# Side-chain replacements in a minibinder against ribonuclease VapC

The target was ribonuclease VapC from Hyphomicrobiales.

Target sequence: MSRFVVDASIVLKWFFDEGDRAEARALLASGASLLAPTLVQAEVANALWKKKRAGAMTVEDAIHICAQLPPFFQRLFPVEPLLPVAIELSFRLDHAIYDCIYLSLARETDCPFLTADRRLARKAAGERDLPPILSLDHWRP

Starting binder sequence: SEEEEEEEEAIEELEEIKEKNRGKSADEIFDLLLDFIFSFSKETGRPLTKKVIKAMIRVYKEALKAEQ

A model of the two together, with the target as the first chain:
Amino acid sequence: MSRFVVDASIVLKWFFDEGDRAEARALLASGASLLAPTLVQAEVANALWKKKRAGAMTVEDAIHICAQLPPFFQRLFPVEPLLPVAIELSFRLDHAIYDCIYLSLARETDCPFLTADRRLARKAAGERDLPPILSLDHWRP
Amino acid sequence: SEEEEEEEEAIEELEEIKEKNRGKSADEIFDLLLDFIFSFSKETGRPLTKKVIKAMIRVYKEALKAEQ
């Protein structure tokens, strides 16, 4: 059974047509177990706020969408225990803490991290203490 | 229980949505499945469970196979 850490960029594609939607939905259909930090909920909420600014989202729908995220995951992990490693990665990679929280979880669970952010994937590719960082193009065996 | 009965009814409706929409793409069917489960959650006032999400994903997987 495959397990992946996923970030908000993947999650949003399940519900919205933001490119590569079919690949993100194929991940759900694969039977893979999905993990994320609880931070993913805040990141989805922020993306919904952006859609509200574009006239595409009501506050009531945004609250409802965010409330329904947990059952899509095998587990959501609290952020606090992930921070020491996330901070070390953030300083080492010179990269914002939010993405590094996902990297910290991937390391803790020894699961590949699947993200639509190709720049993050490239930046982290040489790190020996991290599991693979995969894009939607290349998550399938 | 009432909650379990409601979940089973939701799962049956997911299957019916797929059957009534056989001519549509799996992606279109998935959109209909999502719309249904979110409406179901609003109407019952209950959060979705893993059981319902797994059933939706299973129905979607079946729709994908039927496209081949």

All structures and outcomes described here were predicted by computation, and none was confirmed by experiment.

## S41L + K42R + L64H

With S41L + K42R + L64H, the binder underperformed the starting design in silico. In its second helix, S41 had hydrogen-bonded to target Q68, whereas leucine could only pack against H64 and Q68. R42 preserved the lysine's salt bridge to target D61, and binder position 64 remained peripheral. The backbone of binder F38 also lost its hydrogen bond to target H64, so reduced polar bonding may explain the result. The starting design remained the current lead.

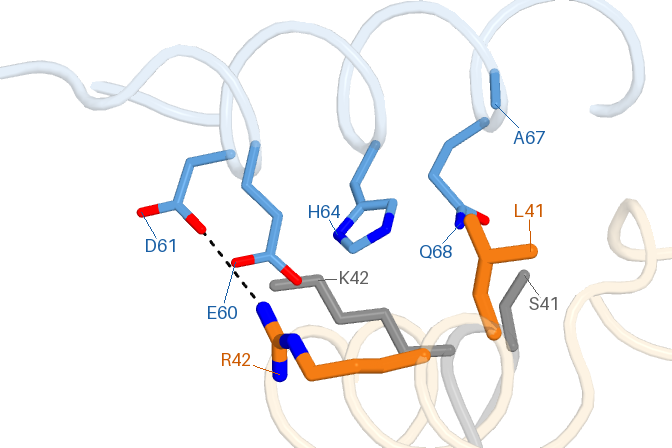
Binder K42R and S41L near target D61, H64 and Q68, with old side chains in gray, new ones in orange and target residues in blue. The close-ups each come from a single predicted structure, whose polar contacts are dashed; some don't hold up in repeat predictions, and the text doesn't count them.

## L34E + P47F

The variant L34E + P47F was predicted to bind more weakly. In the binder's second helix, E34 still lay against target F15 and added a salt bridge to R25. In the following loop, F47 spread over target H64, A67 and Q68, where proline had only grazed Q68. However, binder D31 lost its salt bridge to target R21, and the F38 backbone its hydrogen bond to target H64. Placing a carboxylate against an aromatic surface may also have been costly.

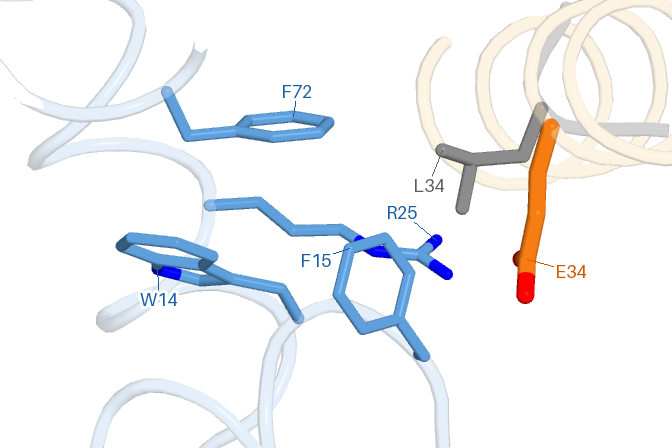
Binder L34E with target W14, F15, R25 and F72.

## D31V + K42Y

The modelled interface deteriorated sharply with D31V + K42Y. Binder D31, in the second helix, had paired with target R21 and R25, but valine hardly reached R25. Tyrosine at binder position 42 kept the packing against target H64 and gave up the salt bridge to D61. Both replacements removed a charge complementary to the target, a likely cause of the decline, although their shares could not be separated.

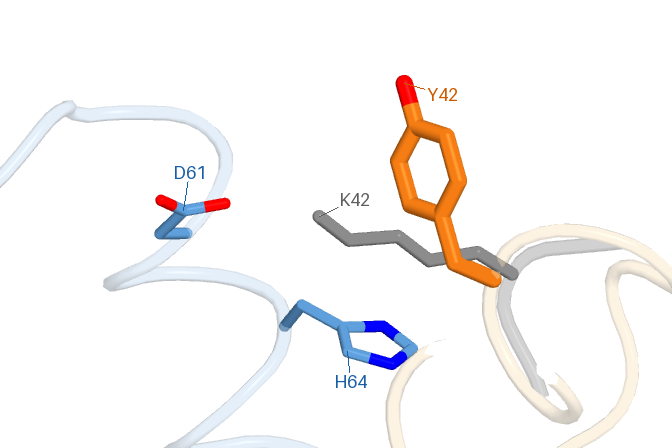
Binder K42Y beside target D61 and H64.

## F30Y + F38W + T49W

Together, F30Y + F38W + T49W were predicted to weaken binding greatly. Binder Y30 added a hydrogen bond to the backbone of target W14, but W38 lost the phenylalanine's packing against target F15 and Q68, and W49 in the loop found no stable partner. Hydrogen bonds from binder positions 27, 38, 48 and 50 disappeared as well. Such widespread losses suggested that the larger rings kept the binder from seating closely.

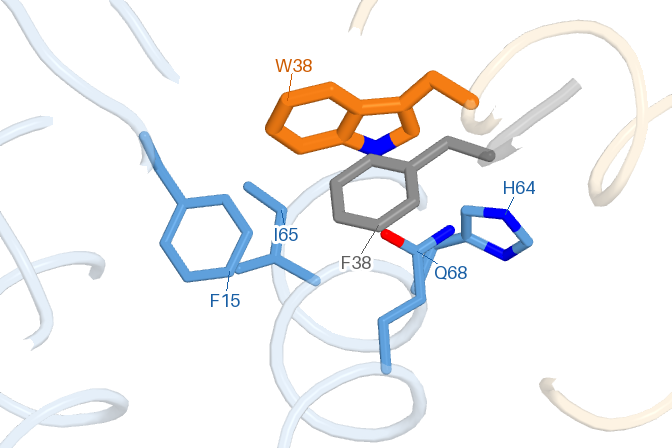
Binder F38W among target F15, H64, I65 and Q68.

## F38W + P47S + Y60W

The modelled interaction became weaker with F38W + P47S + Y60W. Binder W38 retained target F15 this time but again lost Q68. S47 stayed marginal, and W60 in the third helix covered target R25 and A29 as tyrosine had. Binder K61 gained a hydrogen bond to the target A29 backbone, while binder D27 lost its backbone bond to R25 and D31 its salt bridge to R21. The added bulk may have disturbed the fit around these target arginines.

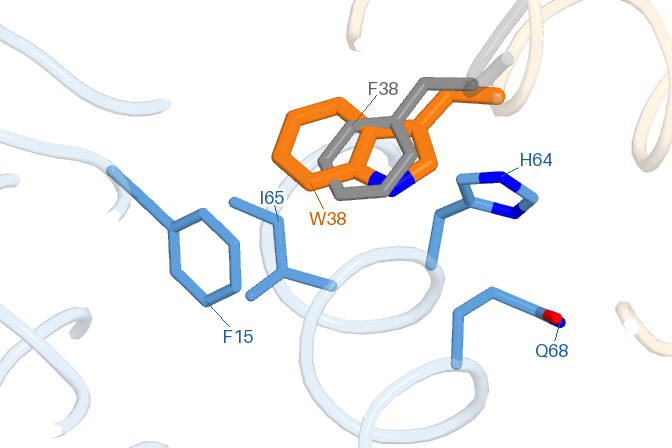
Binder F38W with target F15, H64, I65 and Q68.

## I53V

The single replacement I53V outperformed the starting design in silico and became the current lead. Valine, in the binder's third helix, rested on target P71 and F72 just as isoleucine had, so the contacts did not explain the gain. A branched side chain shorter by one carbon may simply have fitted this hydrophobic patch more comfortably.

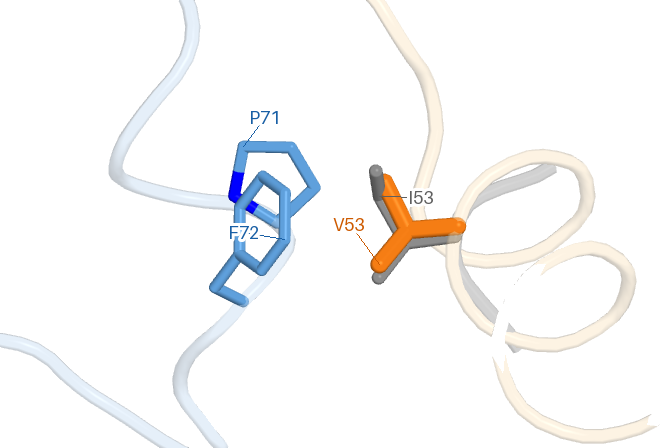
Binder I53V against target P71 and F72.

## D27Q + Y60F

Adding D27Q + Y60F was predicted to strengthen binding, and both replacements joined V53 in the current lead. In the binder's second helix, Q27 exchanged the aspartate's salt bridges to target R21 and R25 for packing against A22 and a side-chain hydrogen bond to R25. Binder D31 still paired with both arginines, which may have made a second acid dispensable. Binder F60 kept target R25 and A29 without the hydroxyl, while K61 lost its contact with A29. Neither replacement could be credited alone.

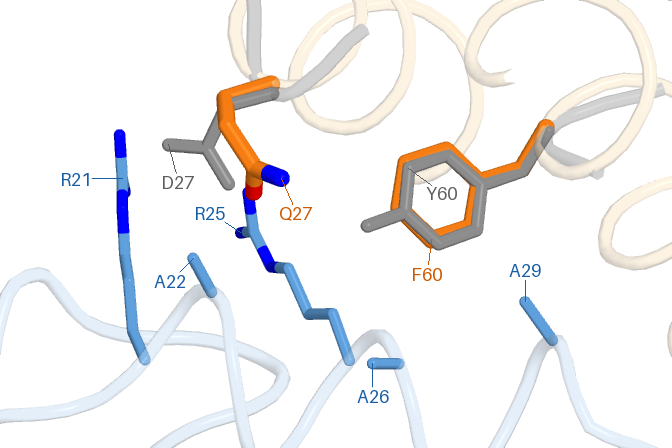
Binder D27Q and Y60F around target R21, A22, R25 and A29.

## Q27N + D35S + I57R

Predicted binding was essentially unchanged by Q27N + D35S + I57R, and the variant was not kept. In the binder's third helix, R57 maintained the isoleucine's contact with target L28, reached G31 and hydrogen-bonded to the backbone of L28 and A32. The shorter N27 still bonded to target R25 but no longer reached A22, and binder D31 lost target R21. Position 35 made no lasting contact in either form. Gains and losses may have cancelled.

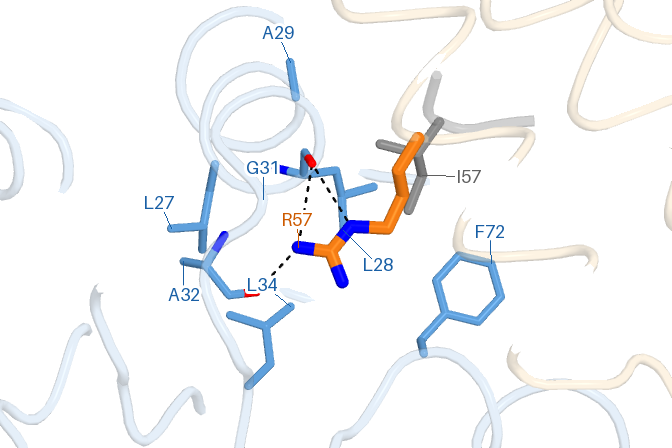
Binder I57R near target L28, G31 and A32.

## Q27N + F38L

The variant Q27N + F38L performed about as well as the current lead in silico and did not displace it. Binder N27 again gave up target A22. L38 reproduced the phenylalanine's packing against target F15, H64 and Q68, along with its backbone hydrogen bond to H64, which suggested that this position did not require an aromatic ring.

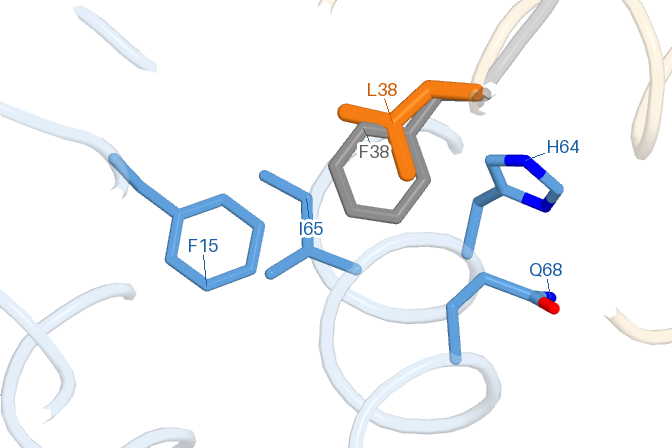
Binder F38L among target F15, H64, I65 and Q68.

## F38Y + K50V + F60W

A binder carrying F38Y + K50V + F60W was predicted to bind far more weakly. Y38 held on to target H64 but lost F15 and Q68. In the third helix, V50 still touched target P71 but lacked the lysine's amine for bonding to the Q74 backbone. W60 kept the same partners as phenylalanine. The losses at binder positions 38 and 50 were plausible causes, and new contacts between binder K61 and target A29 did not compensate.

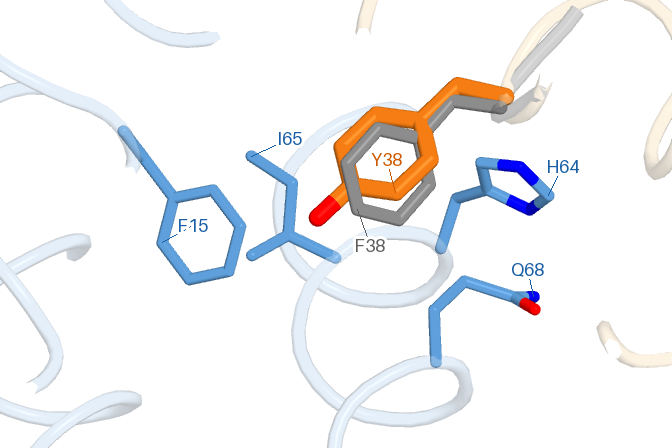
Binder F38Y with target F15, H64, I65 and Q68.

## E7D + F38L + I57R

The modelled interface improved with E7D + F38L + I57R, and all three were carried into the current lead. Binder R57 again hydrogen-bonded to the backbone of target L28 and A32, which an isoleucine side chain cannot do. L38 kept target H64 and Q68, though not F15, and position 7 in the first helix had no stable target contact. Binder F30 and K61 regained packing against target L28 and A29, respectively.

F38L and I57R had each appeared in a neutral variant containing Q27N. Either that replacement had masked a benefit or the present combination was needed, and a contribution from E7D could not be excluded.

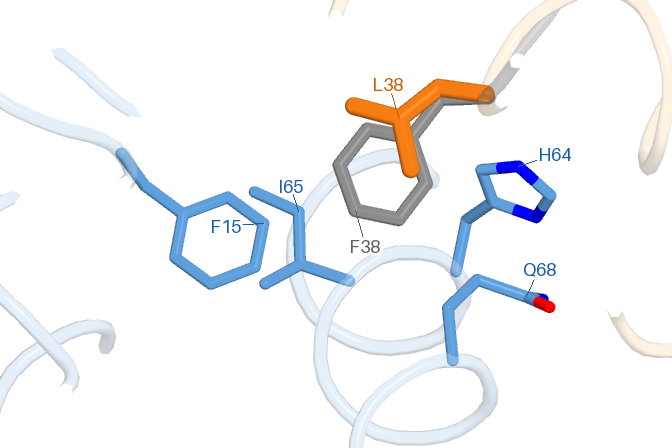
Binder F38L shown with target F15, H64, I65 and Q68.

## M56R

On its own, M56R made the modelled interaction much weaker. Methionine in the binder's third helix had packed against target F72, and with arginine the binder could no longer be placed reliably. Unlike neighbouring position 57, where arginine could reach backbone carbonyls, this site probably forced the charge into hydrophobic surroundings.

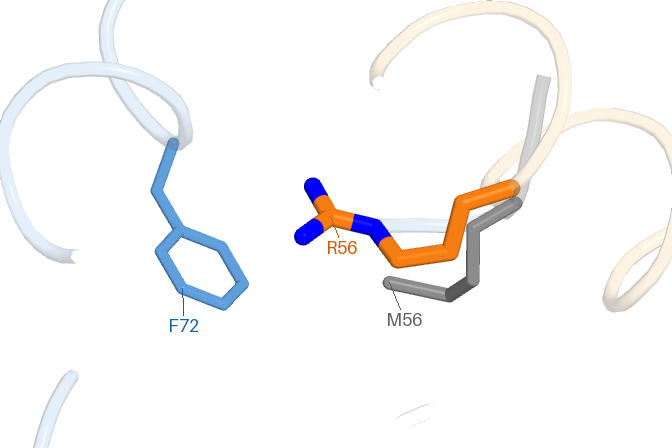
Binder M56R with target F72.

## F30I + P47E + R57M

The variant F30I + P47E + R57M underperformed the current lead by a wide margin in silico, and the binder shifted on the target. I30 only brushed target R25, where phenylalanine had packed against R25 and L28. M57 lost the arginine's hydrogen bonds and made no persistent contact, while E47 stayed at the margin. In the shifted pose, binder Q27 left target A22 and L38 left target H64. Releasing target L28 from both positions 30 and 57 may have allowed the movement.

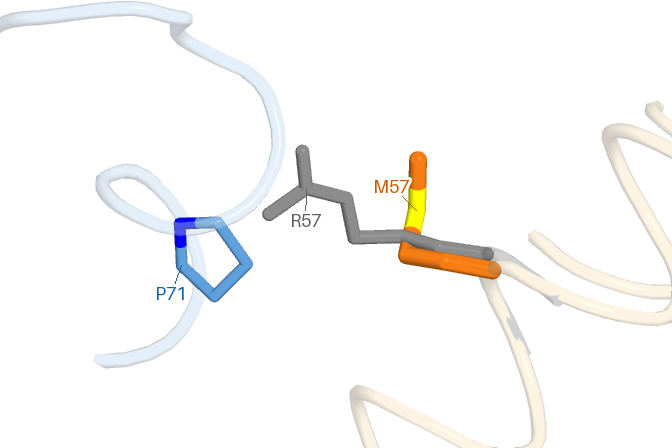
Binder R57M with target P71, the old binder laid onto the new pose.

## L34I + P47H

The replacements L34I + P47H made little difference to predicted binding and were not retained. Binder I34 kept target F15 and additionally reached F72, and H47 settled against target A67, which proline had only skimmed. The extra contacts brought no evident benefit, suggesting that leucine already served the aromatic patch adequately.

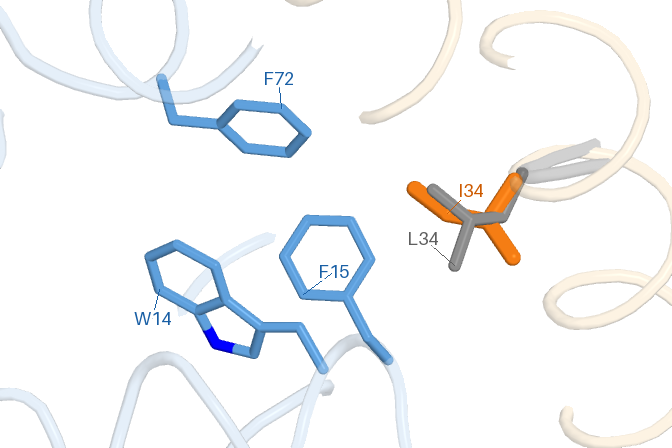
Binder L34I beside target W14, F15 and F72.

## Q27K + F60K + L64I

Predicted binding fell steeply with Q27K + F60K + L64I, and no dependable arrangement of the complex emerged. Binder Q27 and F60 had both engaged target R25, while also covering A22 and A29, respectively. Lysines there would bring positive charge close to that arginine and remove an aromatic surface. This seemed a likelier cause than the conservative change at peripheral position 64, although no new contacts were available to check it.

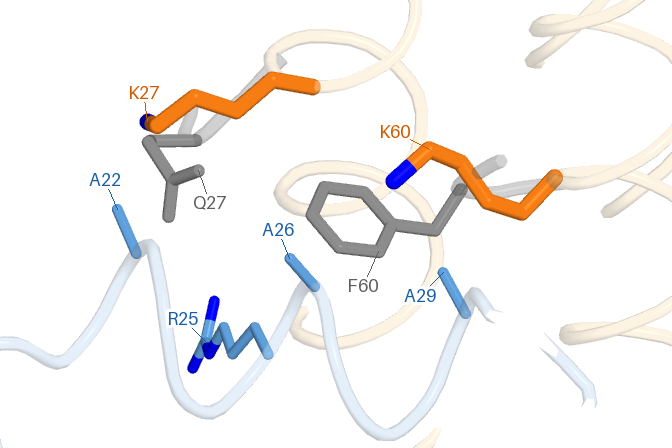
Binder F60K and Q27K with target A22, R25, A26 and A29.

## L64V

The modelled interaction was about as strong with L64V as without it, and the current lead kept leucine. Both side chains, near the binder's C-terminus, made only glancing contact with target A29, consistent with a position that contributed little.

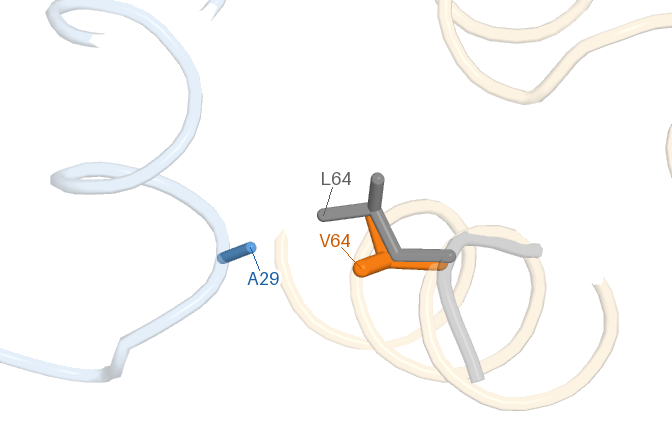
Binder L64V near target A29.

## L34M

In silico, L34M was roughly level with the current lead and was not adopted. Binder M34 extended the leucine's contact with target F15 to W14 and F72. As with isoleucine, touching more of this aromatic cluster gave no advantage, so the position appeared tolerant of similarly sized hydrophobic residues.

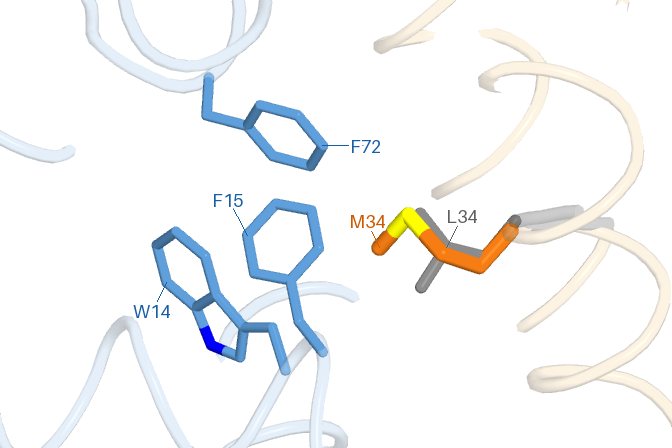
Binder L34M against target W14, F15 and F72.

## L38Q + R57F

With L38Q + R57F, the modelled interface deteriorated markedly. Binder Q38 formed a hydrogen bond to target D61 but lost the packing against Q68 and its backbone bond to H64. Binder F57 lay against target L28 and F72, yet its ring could not donate hydrogen bonds to the L28 and A32 backbone. Exchanging polar and nonpolar character may have mismatched either site, or both.

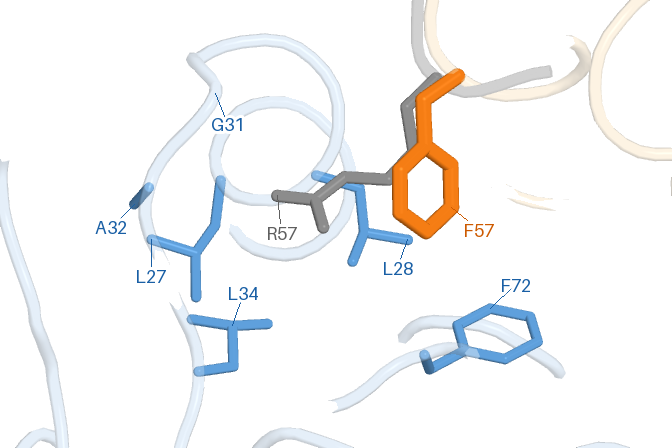
Binder R57F near target L28, A32 and F72.

## V53I + R57I + F60Y

Restoring three starting residues through V53I + R57I + F60Y was predicted to weaken binding, and the current lead stood. Binder I53 and Y60 had the same partners as the residues they replaced, whereas I57 kept its packing on target L28 but lost the hydrogen bonds to L28 and A32. A new bond from binder K50 to the target F73 backbone did not offset the changes. The result agreed with the earlier gain from I53V and with a useful role for R57, without isolating either.

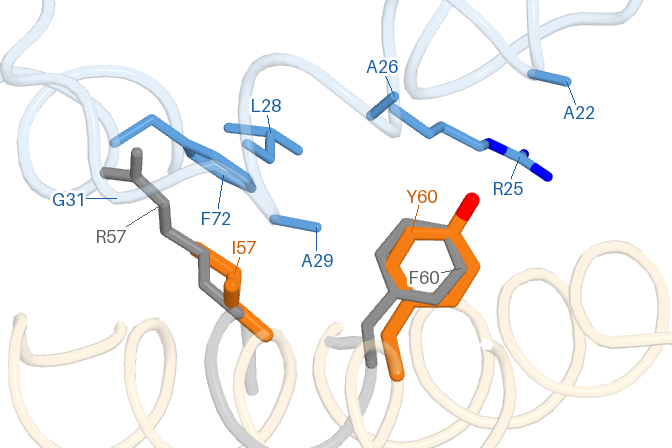
Binder R57I and F60Y with target R25, L28, A29 and F72.

## The resulting design and what the predictions favor

The best design carried E7D + D27Q + F38L + I53V + I57R + Y60F. It was predicted to bind far more tightly than the starting design, with a confidently modelled interface.

Final binder sequence: SEEEEEDEEAIEELEEIKEKNRGKSAQEIFDLLLDFILSFSKETGRPLTKKVVKAMRRVFKEALKAEQ

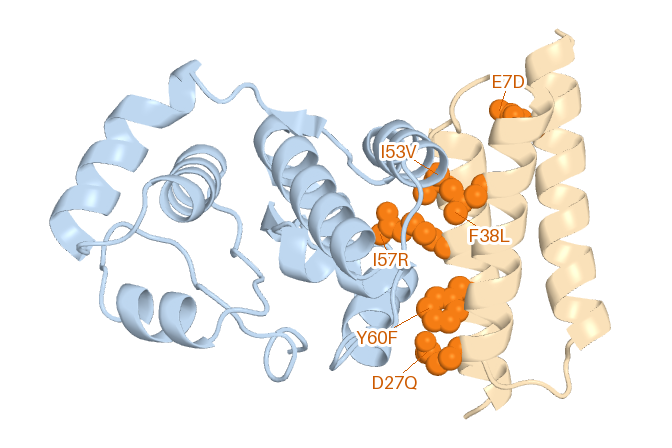
The final complex, with the target in pale blue, the binder in pale orange and side chains that differ from the start as orange spheres.

The predictions favored a hydrophobic centre supplied by the binder's second and third helices. F30 covered target R25 and L28, F60 covered R25 and A29, V53 met P71 and F72, and M56 met F72. Leucine, isoleucine or methionine at binder position 34 suited target F15, and leucine or phenylalanine at position 38 suited target H64 and Q68. Only valine at position 53 was shown to improve the prediction by itself.

Around that centre, the favored designs matched the target's polar groups. Binder D31 paired with target R21 and R25, neutral Q27 bonded to R25, and S41 and the L48 backbone bonded to Q68. The long, basic side chains of binder K50 and R57 reached the target backbone, the former at Q74 and the latter at L28 and A32. Binder K42 and K61 lay against target H64 and A29, respectively.

The clearest single replacement to avoid was arginine at binder position 56. On the less direct evidence of combined replacements, the predictions also disfavored lysines facing target R25, tryptophan, tyrosine or glutamine at position 38, tryptophan at position 60, glutamate at position 34, and the loss of binder F30, D31, S41, K50 or R57. Additional contacts alone did not reliably strengthen the modelled interaction, particularly when they came at the expense of existing hydrogen bonds.